Scientist: This site on PilZ, a bacterial type IV pilus biogenesis protein, mixes oily side chains with charged ones, many on loops. How does a nanobody cover it without stranding polar groups away from water?

The target is: MIDLVVNFDTLHQLYRAYMPFIQPAGLFIATSESHYLGQELTIAYQLPGSVNKHEFQGMVVWINPLGASGGRPAGIGIKILSDAELHKQHIETLLARELASGDLTCTM

The starting nanobody is: QLQLVESGGGLVQAGGSMRLSCAASRNSNFPGMGWHRQAPGKQRELVAKIFGSVTYYADSVKGRFTISRDNTKNTVYLQMNSLKVEDTAVYYCAAEAFFTGEWYWGQGTQVTVSS

The two are predicted to dock like this:
Amino acid sequence: MIDLVVNFDTLHQLYRAYMPFIQPAGLFIATSESHYLGQELTIAYQLPGSVNKHEFQGMVVWINPLGASGGRPAGIGIKILSDAELHKQHIETLLARELASGDLTCTM
Amino acid sequence: QLQLVESGGGLVQAGGSMRLSCAASRNSNFPGMGWHRQAPGKQRELVAKIFGSVTYYADSVKGRFTISRDNTKNTVYLQMNSLKVEDTAVYYCAAEAFFTGEWYWGQGTQVTVSS
Repeated sequence: MIDLVVNFDTLHQLYRAYMPFIQPAGLFIATSESHYLGQELTIAYQLPGSVNKHEFQGMVVWINPLGASGGRPAGIGIKILSDAELHKQHIETLLARELASGDLTCTM
Repeated sequence: QLQLVESGGGLVQAGGSMRLSCAASRNSNFPGMGWHRQAPGKQRELVAKIFGSVTYYADSVKGRFTISRDNTKNTVYLQMNSLKVEDTAVYYCAAEAFFTGEWYWGQGTQVTVSS
């Protein structure tokens, strides 16, 4: 059973969602649904330019409430619990292309 | 409140090496940190950036400069080798907070490369 699905349409969306400061890695997922810290979820995601679906078991480690100012919608920060190095590699390989693109507005 | 503090700048001869450090005043959620520089009469330019495990370097410094970050992630470093007179600038540490999108900049540290 998949609890949440996120489709990253652009590298910029992935860049803004990726939480490398969460060990081993994390993703921010926009949602208006209620969650609680420590909640375990099955997450499915799709990377930009790929039809492949990826899945991981995650844990809620952050909650950004509705109405928060500062450029982020309501949502949750999810620590990646299963196969984290594989997911980290997939994400960071794509983000390296973004940083190497020469478009400085996309690398911020 | 939260501050980025650079250290390590100074005077060095061309061909020499120098290491800059930048520490955040408290633990913060920065996905990436970077170094910028501004030479006299020029605009501030990105020198190097580290985001997660991924690094980026401006063409003018590739192969000579190395950016790295402490595993605790409060501190970023810039190792500068084979320094040239044109590397003379004020070097600024910069980071964007993940949740607020707010940019933080250090006060800058002067690097002067003499011939």

Colleague: All structures and outcomes here are computed predictions, untested by experiment. Numbering runs sequentially along each chain, not by an antibody scheme, and each step mutates the running best binder.

Scientist: Briefly, glycine 52 to tyrosine and binding?

Colleague: Predicted to impair it severely. Gly52 in CDR2 only grazes target Pro20 and Glu92, and the variant cannot be placed reliably. Perhaps a ring has no room there.

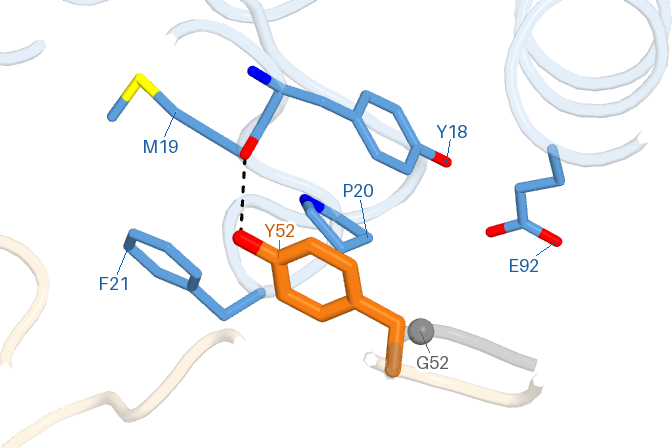
Glycine 52 to tyrosine near target Pro20 and Glu92, with the old residue gray, the new orange and the target blue. Each close-up shows one of several predicted models, with close polar atoms joined by dashes; the text counts only contacts that most of the models share.

Scientist: Might proline 31 to valine with phenylalanine 98 to tyrosine bind more poorly?

Colleague: Yes, poorer binding is expected. In CDR1, Val31 keeps target Pro20 but loses Phe21. In CDR3, Tyr98 adds hydrogen bonds to the target's Arg16 and Ala17 backbone but loses Phe28. The bonds may not repay the lost packing.

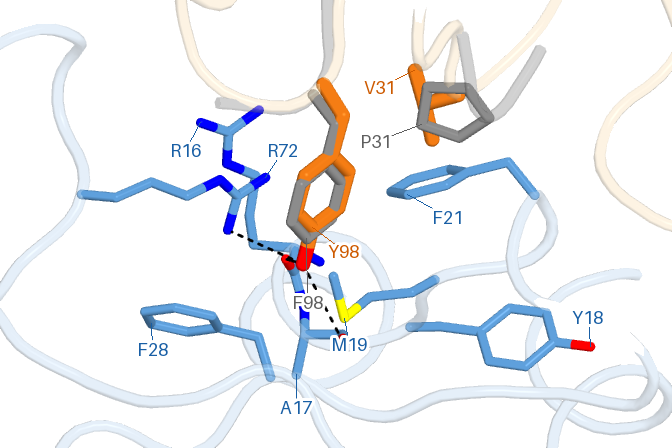
Phenylalanine 98 to tyrosine and proline 31 to valine, with target Arg16, Phe21 and Phe28.

Scientist: Sort phenylalanine 51 to glutamate with glycine 101 to aspartate: stronger, weaker or unchanged?

Colleague: Far weaker, as modelled, with no dependable bound structure. Phe51 in CDR2 lies against target Tyr15, Tyr18 and Leu95, where burying a charge is probably costly. Gly101 in CDR3 only brushes target Gly70, but its mutation may contribute.

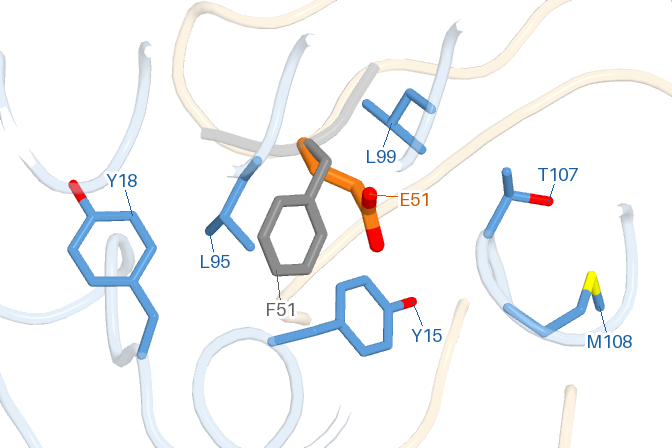
Phenylalanine 51 to glutamate, laid onto the earlier pose beside target Tyr15, Tyr18 and Leu95.

Scientist: What do glutamate 96 to aspartate and phenylalanine 98 to leucine do to affinity?

Colleague: They lower predicted affinity sharply, leaving the placement uncertain. Binder Glu96 has no steady partner, whereas Phe98 nestles among target Ala17, Met19, Phe21, Phe28 and Arg72, so the missing ring is the likelier cause.

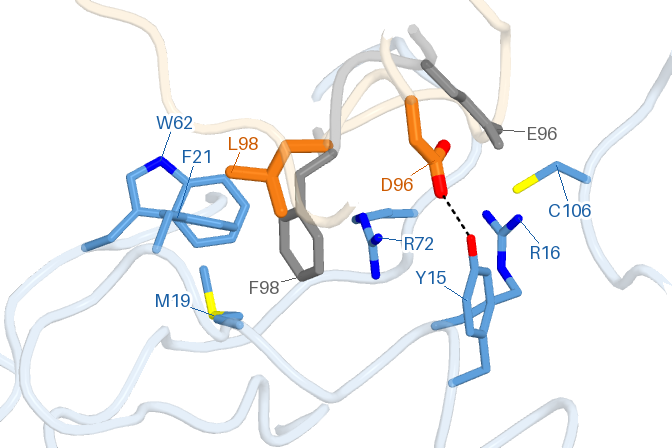
Phenylalanine 98 to leucine and glutamate 96 to aspartate, with target Tyr15, Met19 and Phe21.

Scientist: Serine 53 to aspartate with valine 54 to isoleucine: gain, loss or wash?

Colleague: A predicted wash, so the start remains the running best. In CDR2, Ile54 adds target Leu95. Asp53 forms a salt bridge with target Lys88 but sits near Glu92, so attraction and repulsion may cancel.

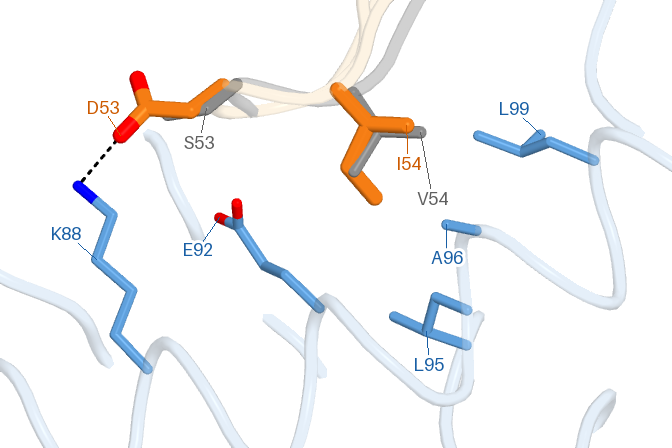
Valine 54 to isoleucine and serine 53 to aspartate, with target Lys88, Glu92 and Leu95.

Scientist: Serine 53 to lysine plus phenylalanine 98 to histidine, and binding?

Colleague: Predicted to suffer badly, and no trustworthy complex emerges. Ser53's hydrogen bond to target Glu92 is at stake, and polar histidine may suit Phe98's oily pocket poorly.

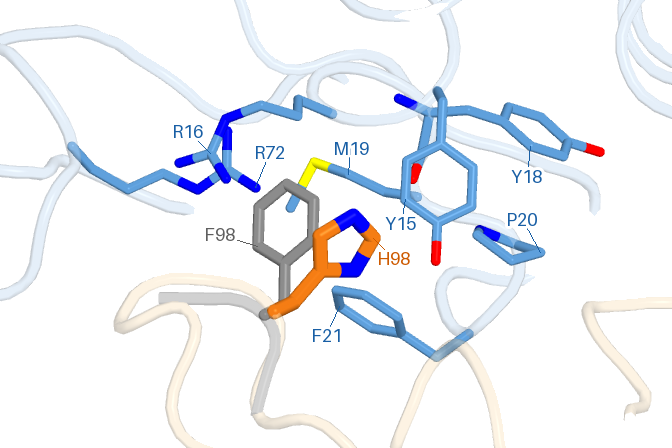
Phenylalanine 98 to histidine, laid onto the earlier pose beside target Met19, Phe21 and Arg72.

Scientist: Might glycine 32 to leucine with phenylalanine 99 to asparagine weaken binding?

Colleague: No, better binding is expected, and both carry forward. Leu32 in CDR1 skims target Tyr15, Leu99 and Leu104, where glycine has no steady contact. Asn99 in CDR3 keeps target Trp62 but gives up Met19 and Phe28. Elsewhere, binder Phe98 gains target Trp62 and binder Glu96 hydrogen-bonds to target Tyr15, so the benefit may be indirect.

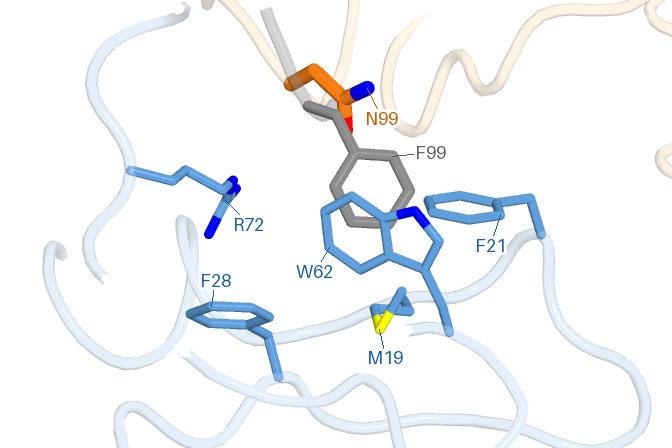
Phenylalanine 99 to asparagine, with target Met19, Phe28 and Trp62.

Scientist: Phenylalanine 51 to histidine with phenylalanine 98 to tryptophan: stronger, weaker or unchanged?

Colleague: Weaker, by prediction. His51 loses target Tyr18 and Leu95, while Trp98 keeps its predecessor's packing partners. Polarity at 51 or bulk at 98 could be responsible.

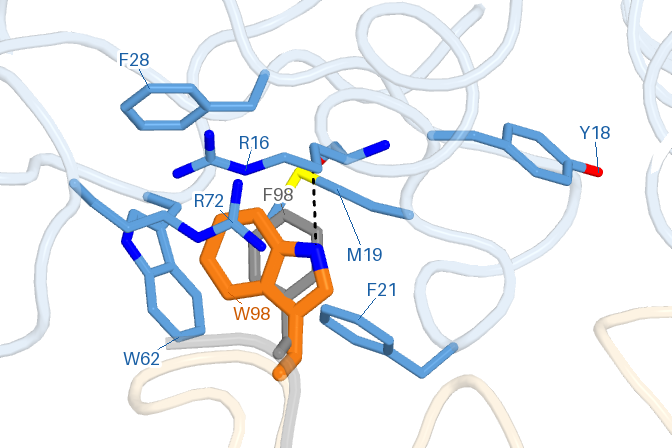
Phenylalanine 98 to tryptophan, with target Met19, Phe28 and Trp62.

Scientist: How do phenylalanine 51 to tryptophan and asparagine 99 to aspartate affect affinity?

Colleague: Computed affinity falls. Trp51 adds target Glu92, but binder Tyr56 loses target Leu99, and Asp99 loosens the contact with target Trp62. The larger ring may displace its neighbours.

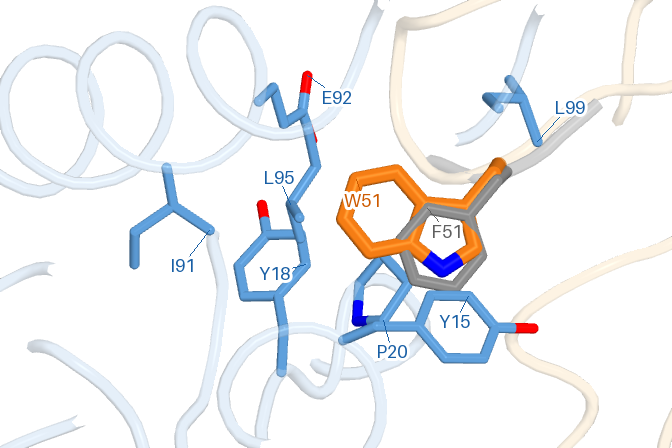
Phenylalanine 51 to tryptophan, with target Tyr15, Glu92 and Leu99.

Scientist: Asparagine 29 to methionine with valine 54 to isoleucine: gain, loss or wash?

Colleague: A predicted gain, and both join the running best. Met29 in CDR1 keeps target Phe21 and reaches Trp62, plausibly because a flexible nonpolar chain fits against rings. Ile54 trades target Leu99 for Leu95. Neither earns the credit alone.

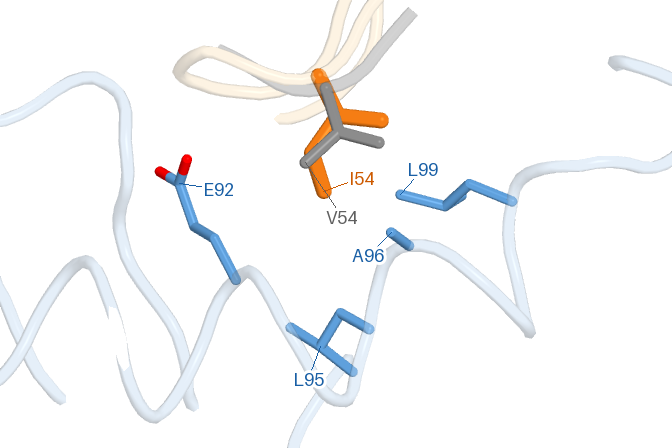
Valine 54 to isoleucine, with target Leu95, Ala96 and Leu99.

Scientist: Briefly, phenylalanine 98 to tryptophan alone?

Colleague: It impairs modelled binding. Trp98 adds a hydrogen bond to the target's Tyr18 backbone but loses Ala17, and binder Ser53 loses its backbone bond to target Glu92. The extra bulk may shift the binder.

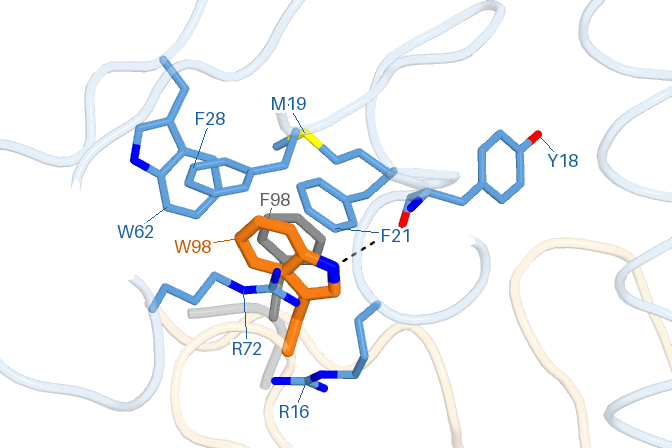
Phenylalanine 98 to tryptophan, with target Tyr18, Phe21 and Arg72.

Scientist: Might phenylalanine 51 to leucine bind more poorly?

Colleague: No, it is predicted to bind better and becomes the running best. Leu51 gives up target Tyr18 and Pro20 but retains Tyr15, Leu95 and Leu99, while binder Lys49 and Tyr56 regain target Leu99. A smaller hydrophobic group may let CDR2 settle against the helix.

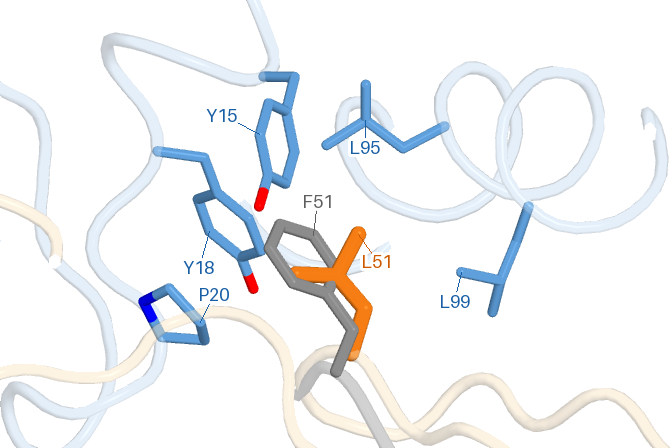
Phenylalanine 51 to leucine, with target Tyr15, Leu95 and Leu99.

Scientist: Sort proline 31 to serine: stronger, weaker or unchanged?

Colleague: About unchanged in the predictions, so proline stays. A hydrogen bond to target Tyr15 replaces packing against Pro20 and Phe21, apparently an even trade.

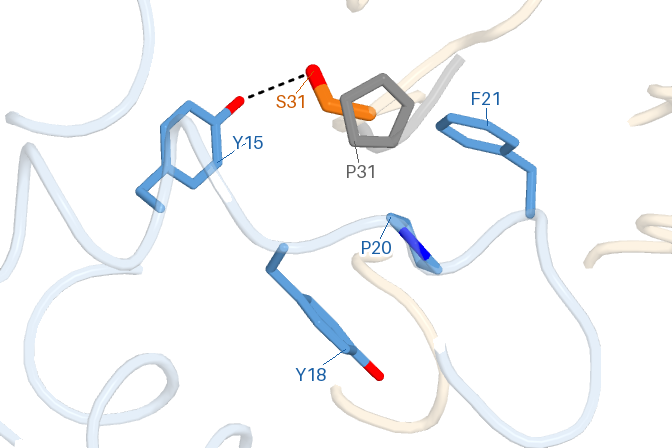
Proline 31 to serine, with target Tyr15, Pro20 and Phe21.

Scientist: What do leucine 51 to phenylalanine and isoleucine 54 to valine do to affinity?

Colleague: They lower it, as computed. Phe51 recovers target Tyr18 and Pro20, but Val54 loses target Leu95 and binder Tyr56 loses target Leu99. This again suggests that fit along the helix matters.

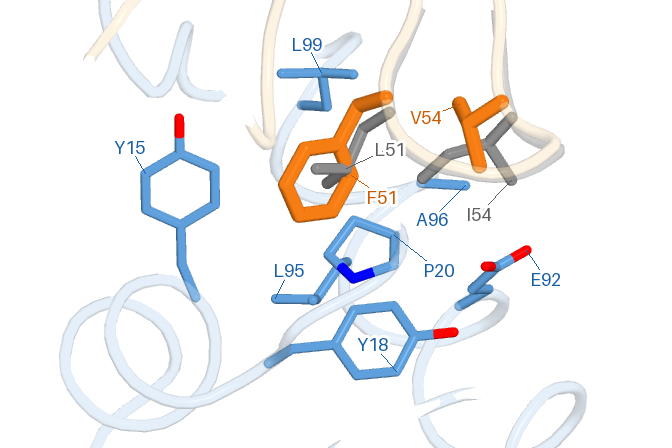
Leucine 51 to phenylalanine and isoleucine 54 to valine, with target Tyr18, Leu95 and Leu99.

Scientist: Serine 53 to phenylalanine with tryptophan 103 to proline: gain, loss or wash?

Colleague: A predicted loss. Phe53 keeps the backbone bond to target Glu92 and adds Lys88. In CDR3, Trp103 covers target Leu104, Thr105 and Met108, whereas proline meets only Thr107, probably leaving the tail less well covered.

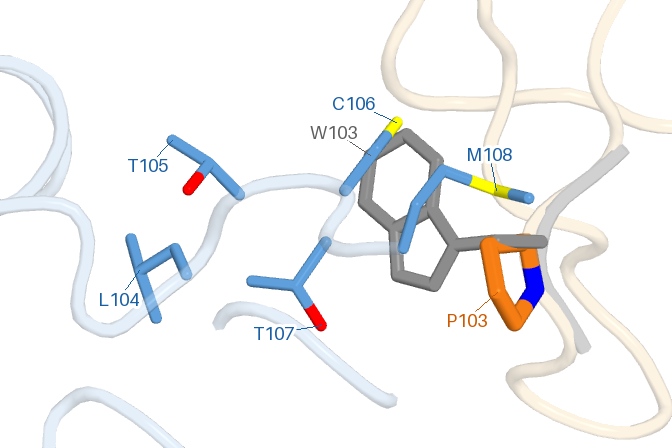
Tryptophan 103 to proline, with target Leu104, Thr107 and Met108.

Scientist: Leucine 51 to asparagine plus glycine 101 to leucine, and binding?

Colleague: Expected to worsen. Leu101 firms up a glancing contact with target Arg16, but Asn51 loses target Tyr15 and Leu95. An amide probably suits that greasy patch poorly.

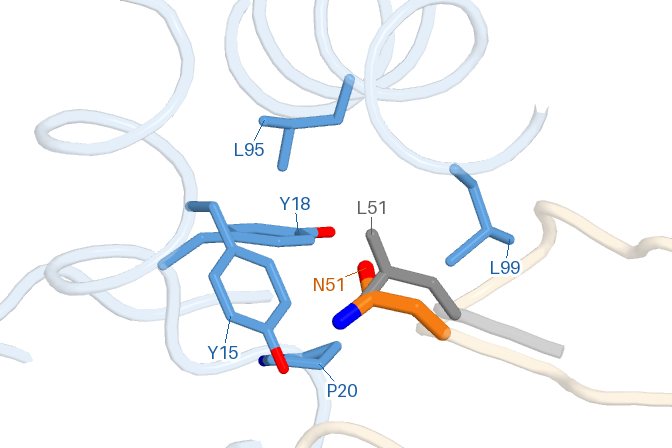
Leucine 51 to asparagine, with target Tyr15, Leu95 and Leu99.

Scientist: Might methionine 29 to asparagine with phenylalanine 98 to tryptophan bind more poorly?

Colleague: Yes, that is the prediction. Asn29 loses target Trp62, and Trp98 loses target Ala17 while adding hydrogen bonds to Arg16 and Tyr18. Extra bonds again seem not to compensate for altered packing.

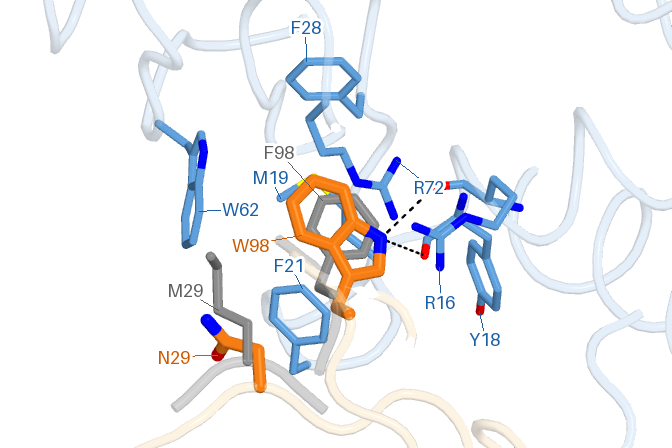
Phenylalanine 98 to tryptophan and methionine 29 to asparagine, with target Arg16, Tyr18 and Trp62.

Scientist: Sort glycine 34 to asparagine with alanine 97 to valine: stronger, weaker or unchanged?

Colleague: No real change is predicted, and neither is kept. Asn34 in CDR1 just reaches target Cys106, and Val97 in CDR3 loses a faint contact with target Arg16. Both look peripheral.

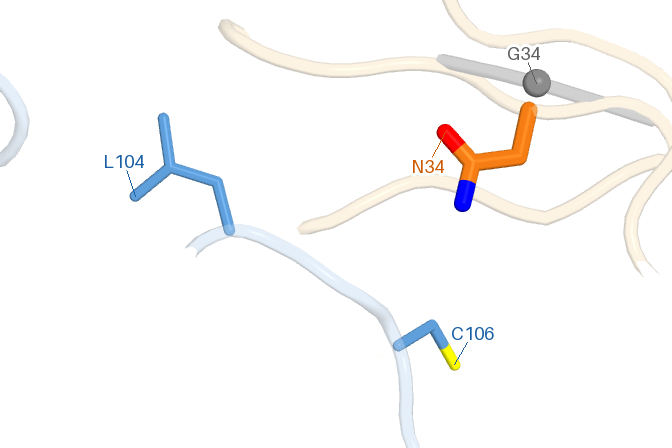
Glycine 34 to asparagine, with target Leu104 and Cys106.

Scientist: Which design is best overall?

Colleague: The one combining asparagine 29 to methionine, glycine 32 to leucine, phenylalanine 51 to leucine, valine 54 to isoleucine and phenylalanine 99 to asparagine. It is predicted to bind far better than the start, with a confidently modelled interface.

Its sequence is: QLQLVESGGGLVQAGGSMRLSCAASRNSMFPLMGWHRQAPGKQRELVAKILGSITYYADSVKGRFTISRDNTKNTVYLQMNSLKVEDTAVYYCAAEAFNTGEWYWGQGTQVTVSS

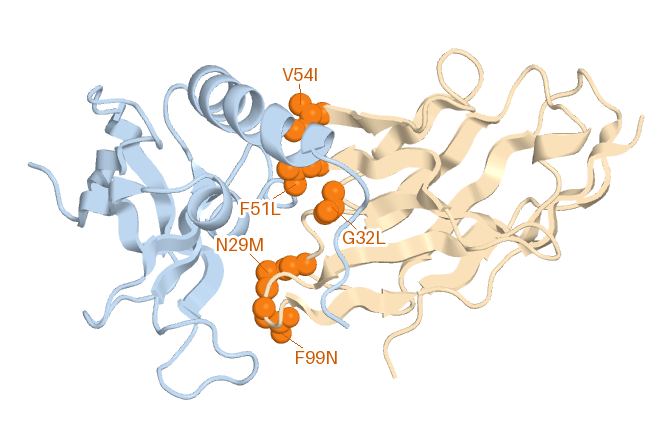
The final complex, with the target pale blue, the binder pale orange and side chains that differ from the start as orange spheres.

Scientist: So what does this target want from a binder?

Colleague: The predictions favor well-sized hydrophobic side chains. They favor phenylalanine at binder position 98, among target Met19, Phe21, Phe28, Trp62 and Arg72, and leucine at 51, against target Tyr15, Leu95 and Leu99. With support only from paired mutations, they also favor Met29 by the target's aromatic rings, Ile54 on its helix, Leu32 and Trp103 by its tail, and asparagine at binder position 99. Binder position 31 accepts proline or serine.

They disfavor tyrosine at binder position 52 and tryptophan at 98. Other replacements at 98, and polar or bulkier residues at 51, also fare poorly, though always alongside another mutation. Added hydrogen bonds or contacts do not by themselves mean better predicted binding.